# Fitting a nanobody to the helix and strands of a baseplate protein

The surface that this nanobody covered on its target, a baseplate protein, had two parts. One was a helix bearing acidic side chains, a lysine and a tryptophan. The other was a neighboring stretch of strands, with aromatic and aliphatic side chains and backbone groups available for hydrogen bonding.

Target sequence: MSEYEEDVKDAIWIVLSTAKGERVMRPDFGCGISDFVFAYINTSTLTLIESTVREALTRWEPRIDLMAVKVSTEQISEGKLSISIDYRVRRTNNQFNLVYPFYLTEGE

Starting nanobody sequence: QVQLQESGGGLVQPGGSLRLSCAASGDTFSIYRDGWYRQSPGKQRELVATIFDGIATSHVYSVKGRFTISRENAKNAWYLQMNSLKPEDTGVYYCHARDLSRRSSWGQGTQVTVSS

Computed backbone of the complex, before any changes:
Amino acid sequence: MSEYEEDVKDAIWIVLSTAKGERVMRPDFGCGISDFVFAYINTSTLTLIESTVREALTRWEPRIDLMAVKVSTEQISEGKLSISIDYRVRRTNNQFNLVYPFYLTEGE
Amino acid sequence: QVQLQESGGGLVQPGGSLRLSCAASGDTFSIYRDGWYRQSPGKQRELVATIFDGIATSHVYSVKGRFTISRENAKNAWYLQMNSLKPEDTGVYYCHARDLSRRSSWGQGTQVTVSS
Repeated sequence: MSEYEEDVKDAIWIVLSTAKGERVMRPDFGCGISDFVFAYINTSTLTLIESTVREALTRWEPRIDLMAVKVSTEQISEGKLSISIDYRVRRTNNQFNLVYPFYLTEGE
Repeated sequence: QVQLQESGGGLVQPGGSLRLSCAASGDTFSIYRDGWYRQSPGKQRELVATIFDGIATSHVYSVKGRFTISRENAKNAWYLQMNSLKPEDTGVYYCHARDLSRRSSWGQGTQVTVSS
């Protein structure tokens, strides 16, 4: 039971941390949030980030139901967005929260 | 091979706080995922919190906003800060590490009791 949930969590991490085009054999795999590096942050950009994450996980991780995707700007002055993802593992019905930090200026 | 040692468990009143620590030793280079599990009386062991490469964190929803996992890379240690503890949080807490060869290492467990 917990191994299944660990595998799902690993897969979510991989989807979020893989930029589209990074995999030569599967260029559409991953998440397009890297497209927002250096983006100006406003309401439209935040909505786009949320939908980008939702699209990637819906497409590449079918074992979950996404309950919420929210972007926190509390640390925006440090150039950091926190992407909070609430999900439920369909088979086990257990719910989890995953927080993925995204740095707007990490491109150096 | 990785050896894990937990500390920080104990008896605490509802609403109280505890900080669990896990120290890793041995061949720690290949660890990519660190975590905490718990086993409540009469239940199966459940995943509580995970941290990936010291970067992304995950928590079971019932502890969201109350528990925070963190890692100190220099010490090969990770922590579970448990605030606003409830009787339902009572159980044995185990630290867990998984390496790139998909091998798991477990601590011996530390008892957390939340009781009025």

Numbering runs sequentially along each chain and follows no antibody scheme. All structures and binding effects described here were computed, and none was measured.

In the starting model, the binder's CDR2 loop lay across target helix residues K9, D10 and W13. The binder's backbone at T57, H59 and Y61 then hydrogen-bonded to the target's backbone at V99, N97 and Q95, respectively. Binder arginines R33 and R98 met the helix's acidic patch. A script chose the replacements, and each trial was built on and compared with the best design so far, called the parent.

## Trial 1: F52Y+S58P

The CDR2 pair F52Y+S58P scored far below the parent. Binder F52 had rested against target K9, D10 and W13, while binder S58 had hydrogen-bonded to target K9 and the backbone of N97. The variant could not be placed reliably on the target. Tyrosine adds a hydroxyl that needs room, and proline restricts the backbone and removes hydrogen-bond donors. Either could have been responsible.

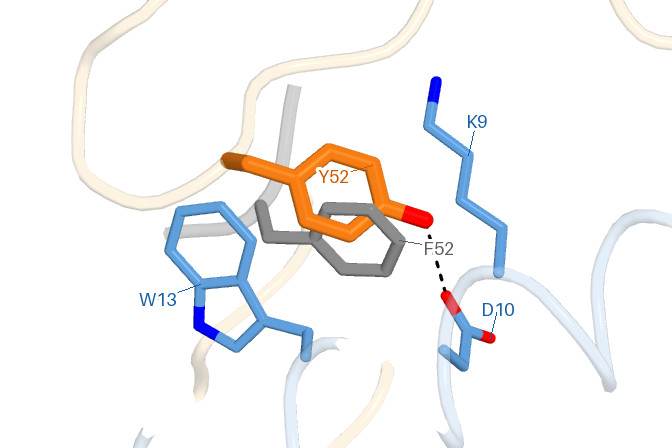
F52Y is shown with target K9, D10 and W13, with the old side chain gray, the new one orange and target residues blue. The close-ups each come from a single predicted structure, whose polar contacts are dashed; the text counts only contacts that most of the models share.

## Trial 2: I55G+L100R

With I55G+L100R, predicted affinity increased. In the binder's CDR2, I55 had leaned on target W13 and P101, whereas glycine only grazed P101. Binder position 100, in CDR3, made no lasting contact as either leucine or arginine. Elsewhere, binder T50 gained a hydrogen bond to target K9. Glycine may have let the loop settle more comfortably, though the two replacements were not tested separately. Both were carried forward.

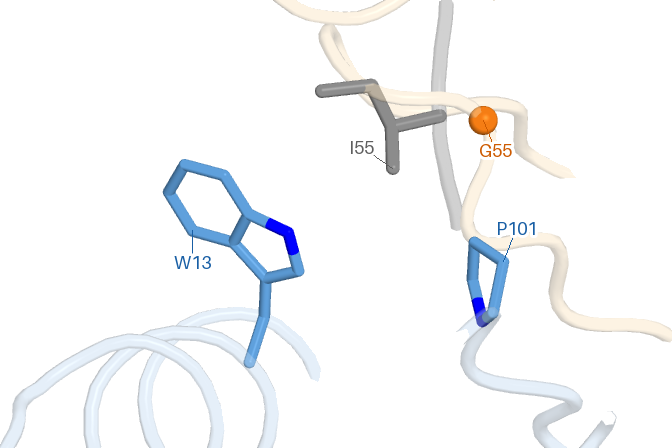
I55G is shown beside target W13 and P101.

## Trial 3: S101G

S101G left predicted binding essentially unchanged. Neither serine nor glycine at this binder CDR3 position engaged the target consistently, so removing the hydroxyl presumably cost the interface little. The parent was retained.

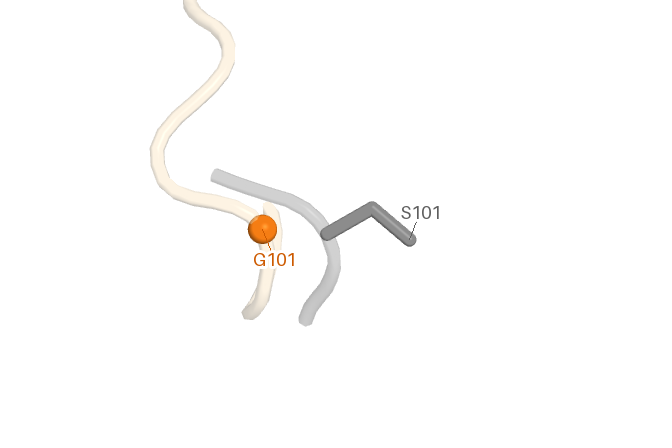
S101G is shown with no target residue near enough to draw.

## Trial 4: A56T+S58R

The calculation strongly disfavored A56T+S58R. In the parent's CDR2, A56 touched target Y100, and S58 sat against target K9 and L98 while hydrogen-bonding to the backbone of N97. No dependable binding arrangement emerged for the variant. A long, positive arginine beside the target's lysine could have caused crowding and repulsion, but the branched threonine may also have fitted poorly.

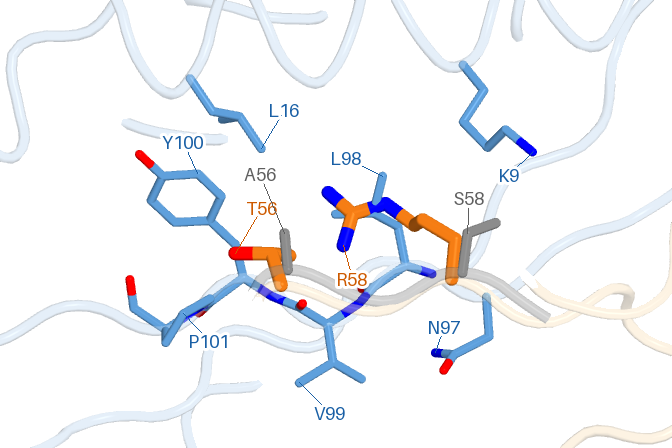
S58R and A56T are laid onto the earlier design's pose, near target K9, L16 and N97 through P101.

## Trial 5: F52L

Predicted affinity decreased sharply with F52L alone. The binder's phenylalanine had covered target K9, D10 and W13, and leucine held on to none of them. Binder T50 also lost its packing against target K9, and binder A56 shifted from target Y100 to W13. Leucine is hydrophobic too, so the result suggests that the site depended on the reach and flat face of the phenyl ring.

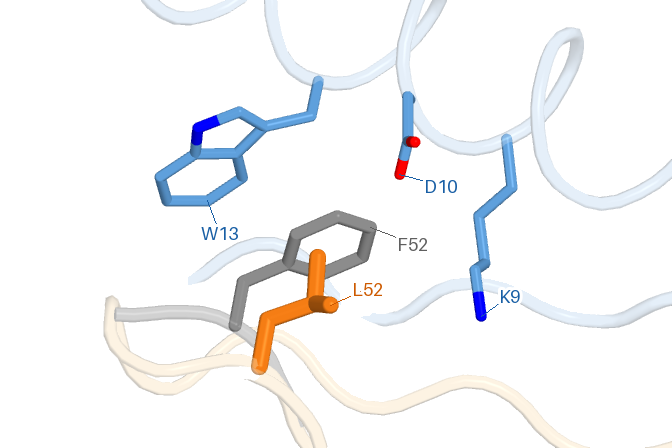
F52L is shown with target K9, D10 and W13.

## Trial 6: T50P+G55S

T50P+G55S came in far below the parent. Binder T50 had both touched and hydrogen-bonded to target K9, and binder G55 had skimmed target P101. The modelled position of the variant was too uncertain to assign contacts. Proline lacks threonine's hydroxyl and could distort the strand leading into CDR2, a plausible cause that this pair did not isolate.

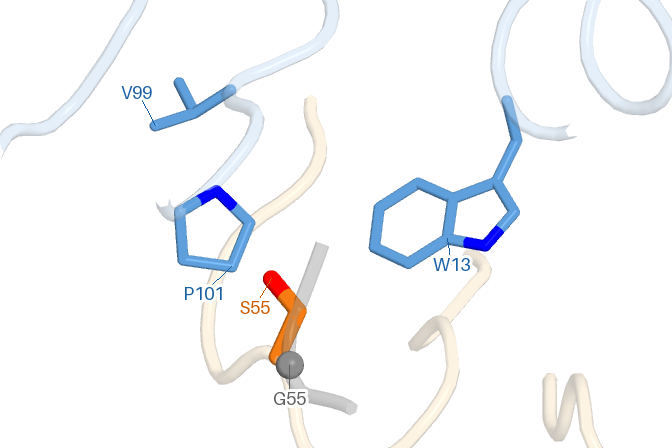
G55S is shown near target W13, V99 and P101.

## Trial 7: D34M

The variant carrying D34M scored about level with the parent, which stayed in place. This binder CDR1 position had no persistent target contact before or after, consistent with the small effect of trading a negative charge for a hydrophobic chain.

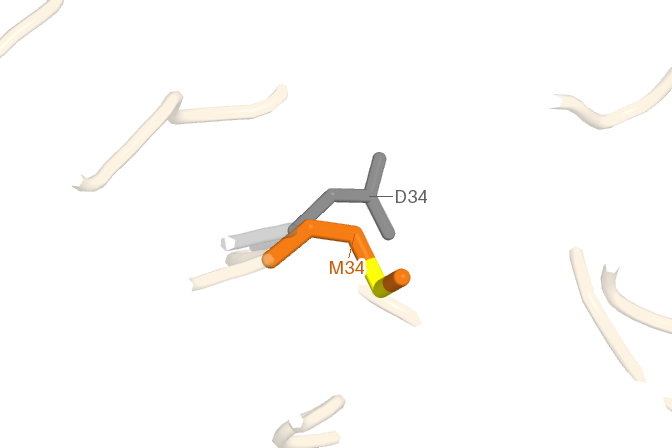
D34M is shown without target residues, since none lies close enough.

## Trial 8: R103V

Predicted binding was much the same after R103V, and the replacement was not kept. Although the target helix was acidic, this binder CDR3 arginine had formed no stable contact with it, and neither did valine. There was apparently no useful ion pair to lose.

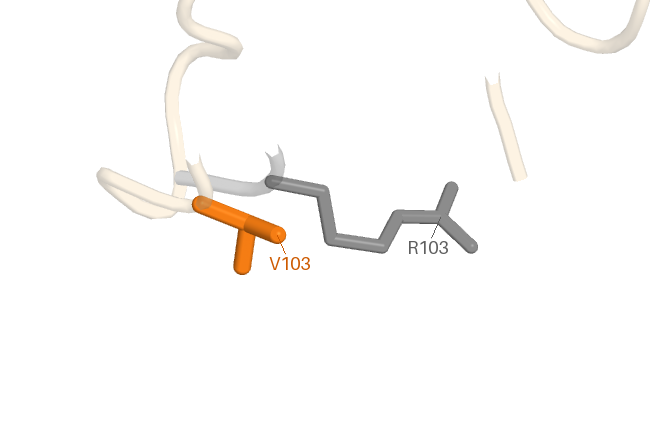
R103V is shown with no target residue within drawing range.

## Trial 9: G55S+T57S

G55S+T57S reduced predicted binding. Locally, little changed: binder S55 still only brushed target P101, and binder S57 kept the backbone hydrogen bond to target V99. However, binder T50, S58 and V60 lost their packing against target K9, L98 and F96, respectively. New contacts from binder L47 to target M1 and from binder Y61 to target M67 apparently did not compensate. The pattern suggests a small shift across the interface, which either replacement could have caused.

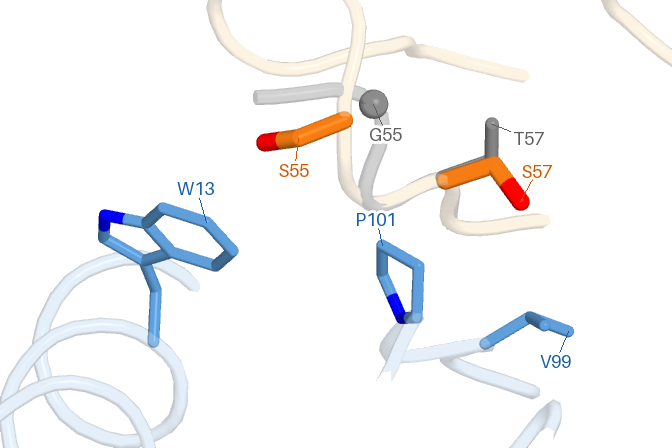
T57S and G55S are shown with target W13, V99 and P101.

## Trial 10: G55F+H59L

The pair G55F+H59L was disfavored by the calculation. The binder's new phenylalanine reached target P101 and Y103, and binder L59 preserved the backbone hydrogen bond to target N97. Binder T50, though, lost its hydrogen bond to target K9. Every design with a side chain at binder position 55 had scored below a counterpart with glycine, hinting that the loop preferred glycine's flexibility. Each comparison included a second replacement, so this remained an inference.

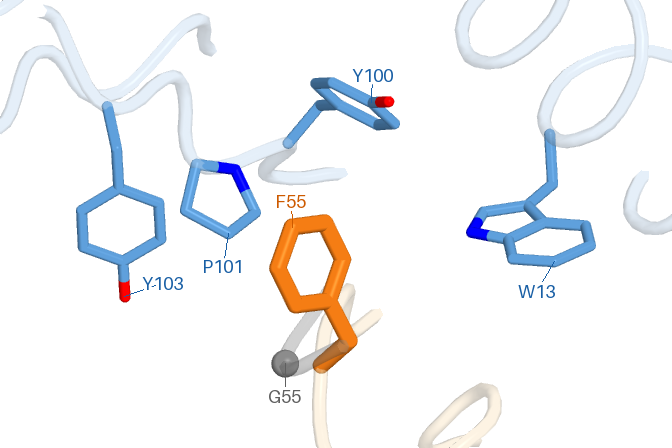
G55F is shown among target W13, Y100, P101 and Y103.

## Trial 11: R33V+S58A

R33V+S58A improved predicted binding. In the binder's CDR1, R33 had formed salt bridges with target E6 and D10, but it also sat close to the positive charge of target K9. Valine made no regular target contact, and binder R102 in CDR3 gained a salt bridge to target D10. Binder A58 gave up serine's hydrogen bond to the backbone of target N97 but stayed against K9 and L98.

Relief of charge repulsion, with another arginine stepping in, may explain the gain. A nonpolar residue at binder position 58 may also have helped. Both replacements entered the new parent.

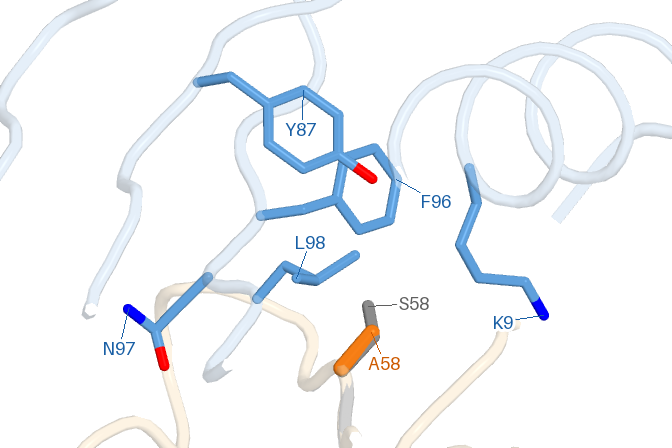
S58A is shown with target K9, Y87, F96, N97 and L98.

## Trial 12: A58L

A58L scored above the parent. The binder's alanine had touched target K9 and L98. Leucine dropped the K9 contact, kept L98 and extended to target Y87 and F96. Because this replacement was made alone, the improvement belonged to it, probably through better filling of a hydrophobic patch on the strands. The site evidently had room for a larger side chain, which suggests that any trouble with arginine involved its charge or shape. L58 was carried forward.

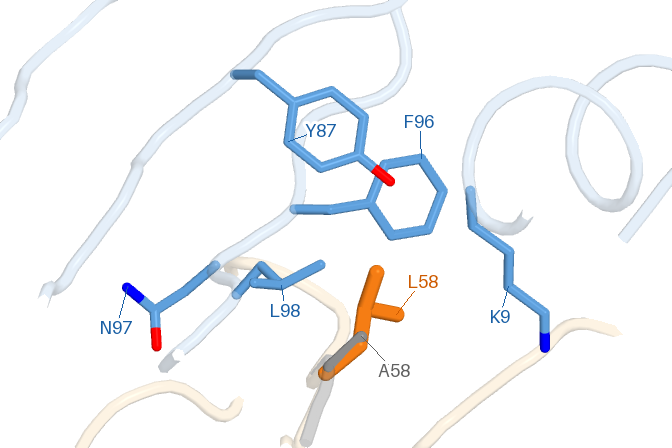
A58L is shown against target K9, Y87, F96, N97 and L98.

## Trial 13: A56I+T57L

Predicted affinity decreased with A56I+T57L. Binder I56 added target W13 and L98 to alanine's contact with Y100, and binder L57 kept the backbone hydrogen bond to target V99. Farther along, binder V60 lost contact with target F96. Extra bulk may have nudged the binder away from the strands, although the blame could not be assigned to one replacement.

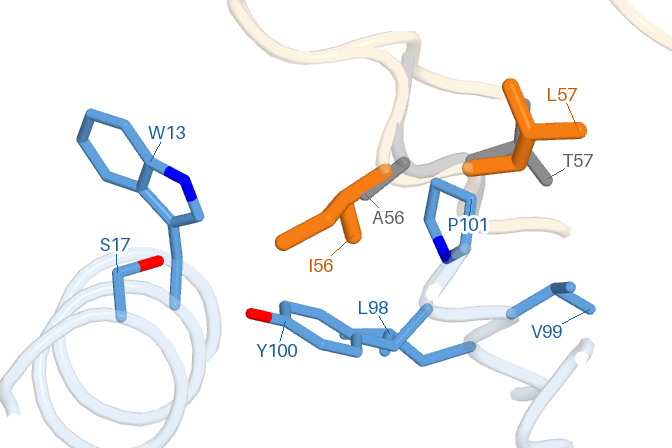
A56I and T57L are shown near target W13, S17 and L98 through P101.

## Trial 14: Y32F

Y32F made no appreciable difference to predicted binding. In the parent, this binder CDR1 tyrosine only just reached target W13, and phenylalanine settled against it more fully. The closer aromatic contact brought no evident benefit, and the parent stood.

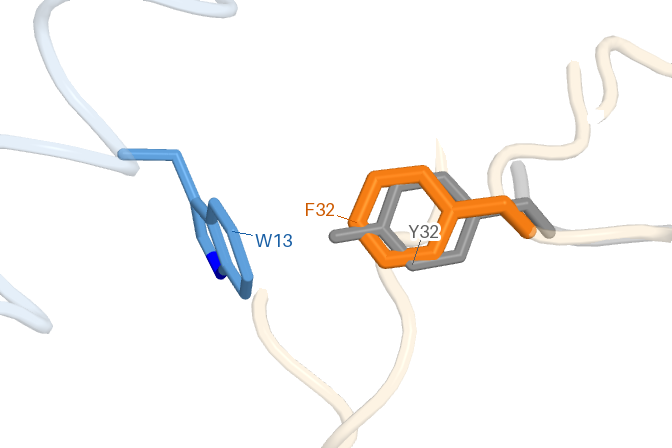
Y32F is shown beside target W13.

## Trial 15: Y32W+R102H

The calculation neither favored nor disfavored Y32W+R102H, so the parent was kept. Binder W32 lay against target W13 more closely than tyrosine had, while binder H102 lost the arginine's salt bridges to target D7 and D10. The effects may have cancelled, or both may have been small, as is common for ion pairs exposed to water.

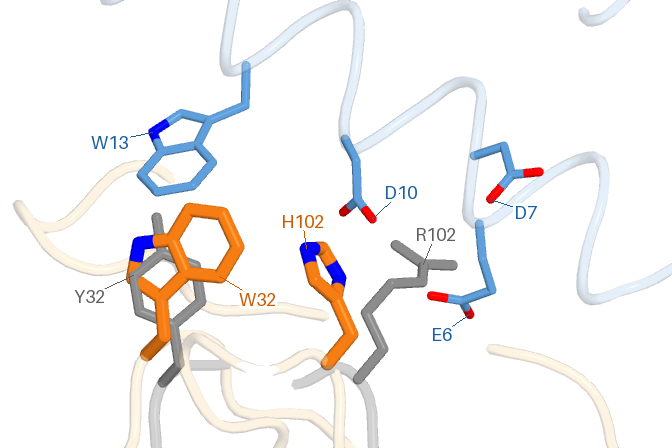
R102H and Y32W are shown with target E6, D7, D10 and W13.

## Trial 16: G54S

With G54S, predicted binding was reduced. The binder's CDR2 glycine had made only glancing contact with target P101, whereas serine touched and hydrogen-bonded to target W13. At the same time, binder T50 lost its hydrogen bond to target K9 and binder A56 lost target Y100, while binder Y61 gained target M67. The new hydrogen bond seems to have come at the expense of the loop's overall fit.

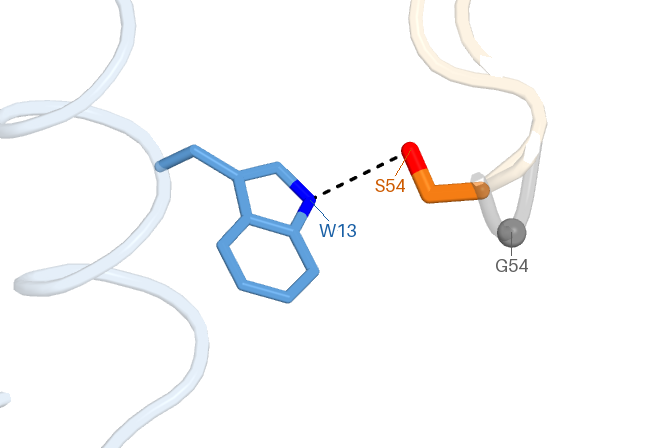
G54S is shown next to target W13.

## What this target wants from a binder

The best design overall came from trial 12 and carried R33V+I55G+S58L+L100R relative to the start. It scored far above the starting nanobody, and its interface was modelled with confidence.

Final nanobody sequence: QVQLQESGGGLVQPGGSLRLSCAASGDTFSIYVDGWYRQSPGKQRELVATIFDGGATLHVYSVKGRFTISRENAKNAWYLQMNSLKPEDTGVYYCHARDRSRRSSWGQGTQVTVSS

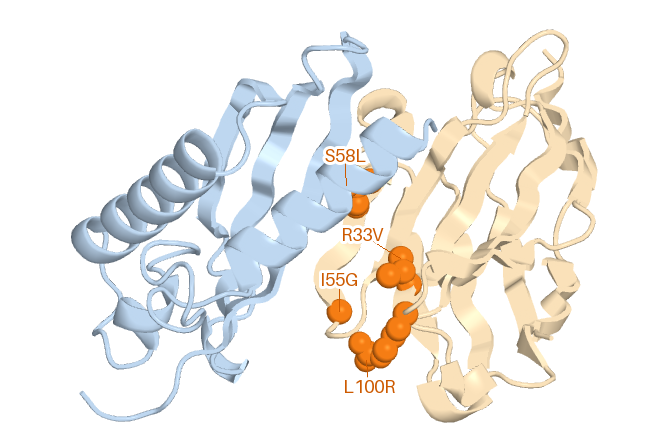
The final complex is shown with the target pale blue, the binder pale orange and side chains that differ from the start as orange spheres.

The predictions favored an interface carried by CDR2 and the framework just after it. Binder positions 57, 59 and 61 paired through their backbone with target V99, N97 and Q95. Binder V60 and Y61 covered target F96, and binder K64 formed a salt bridge with target D86. The clearest side-chain preferences were phenylalanine at binder position 52, against target K9 and W13, and leucine at binder position 58, against target Y87, F96 and L98.

Along the helix, the favored design offered hydroxyl groups from binder T50 to target K9 and from binder Y37 to target E6. Binder R98 and R102 met the acidic patch of target E6, D7 and D10, although R102 appeared replaceable, at least alongside W32.

The calculation favored glycine at binder position 54 and, less certainly, glycine at 55, alanine at 56 and threonine at 57. Designs with proline at binder position 50 or 58 fared very poorly, and positive charge close to target K9 looked worth avoiding, though both lessons came from paired replacements. The replacements tried at binder positions 32, 34, 101 and 103 offered little. Above all, the predictions did not reward new contacts around the CDR2 tip when they came with the loss of existing ones on the helix or strands.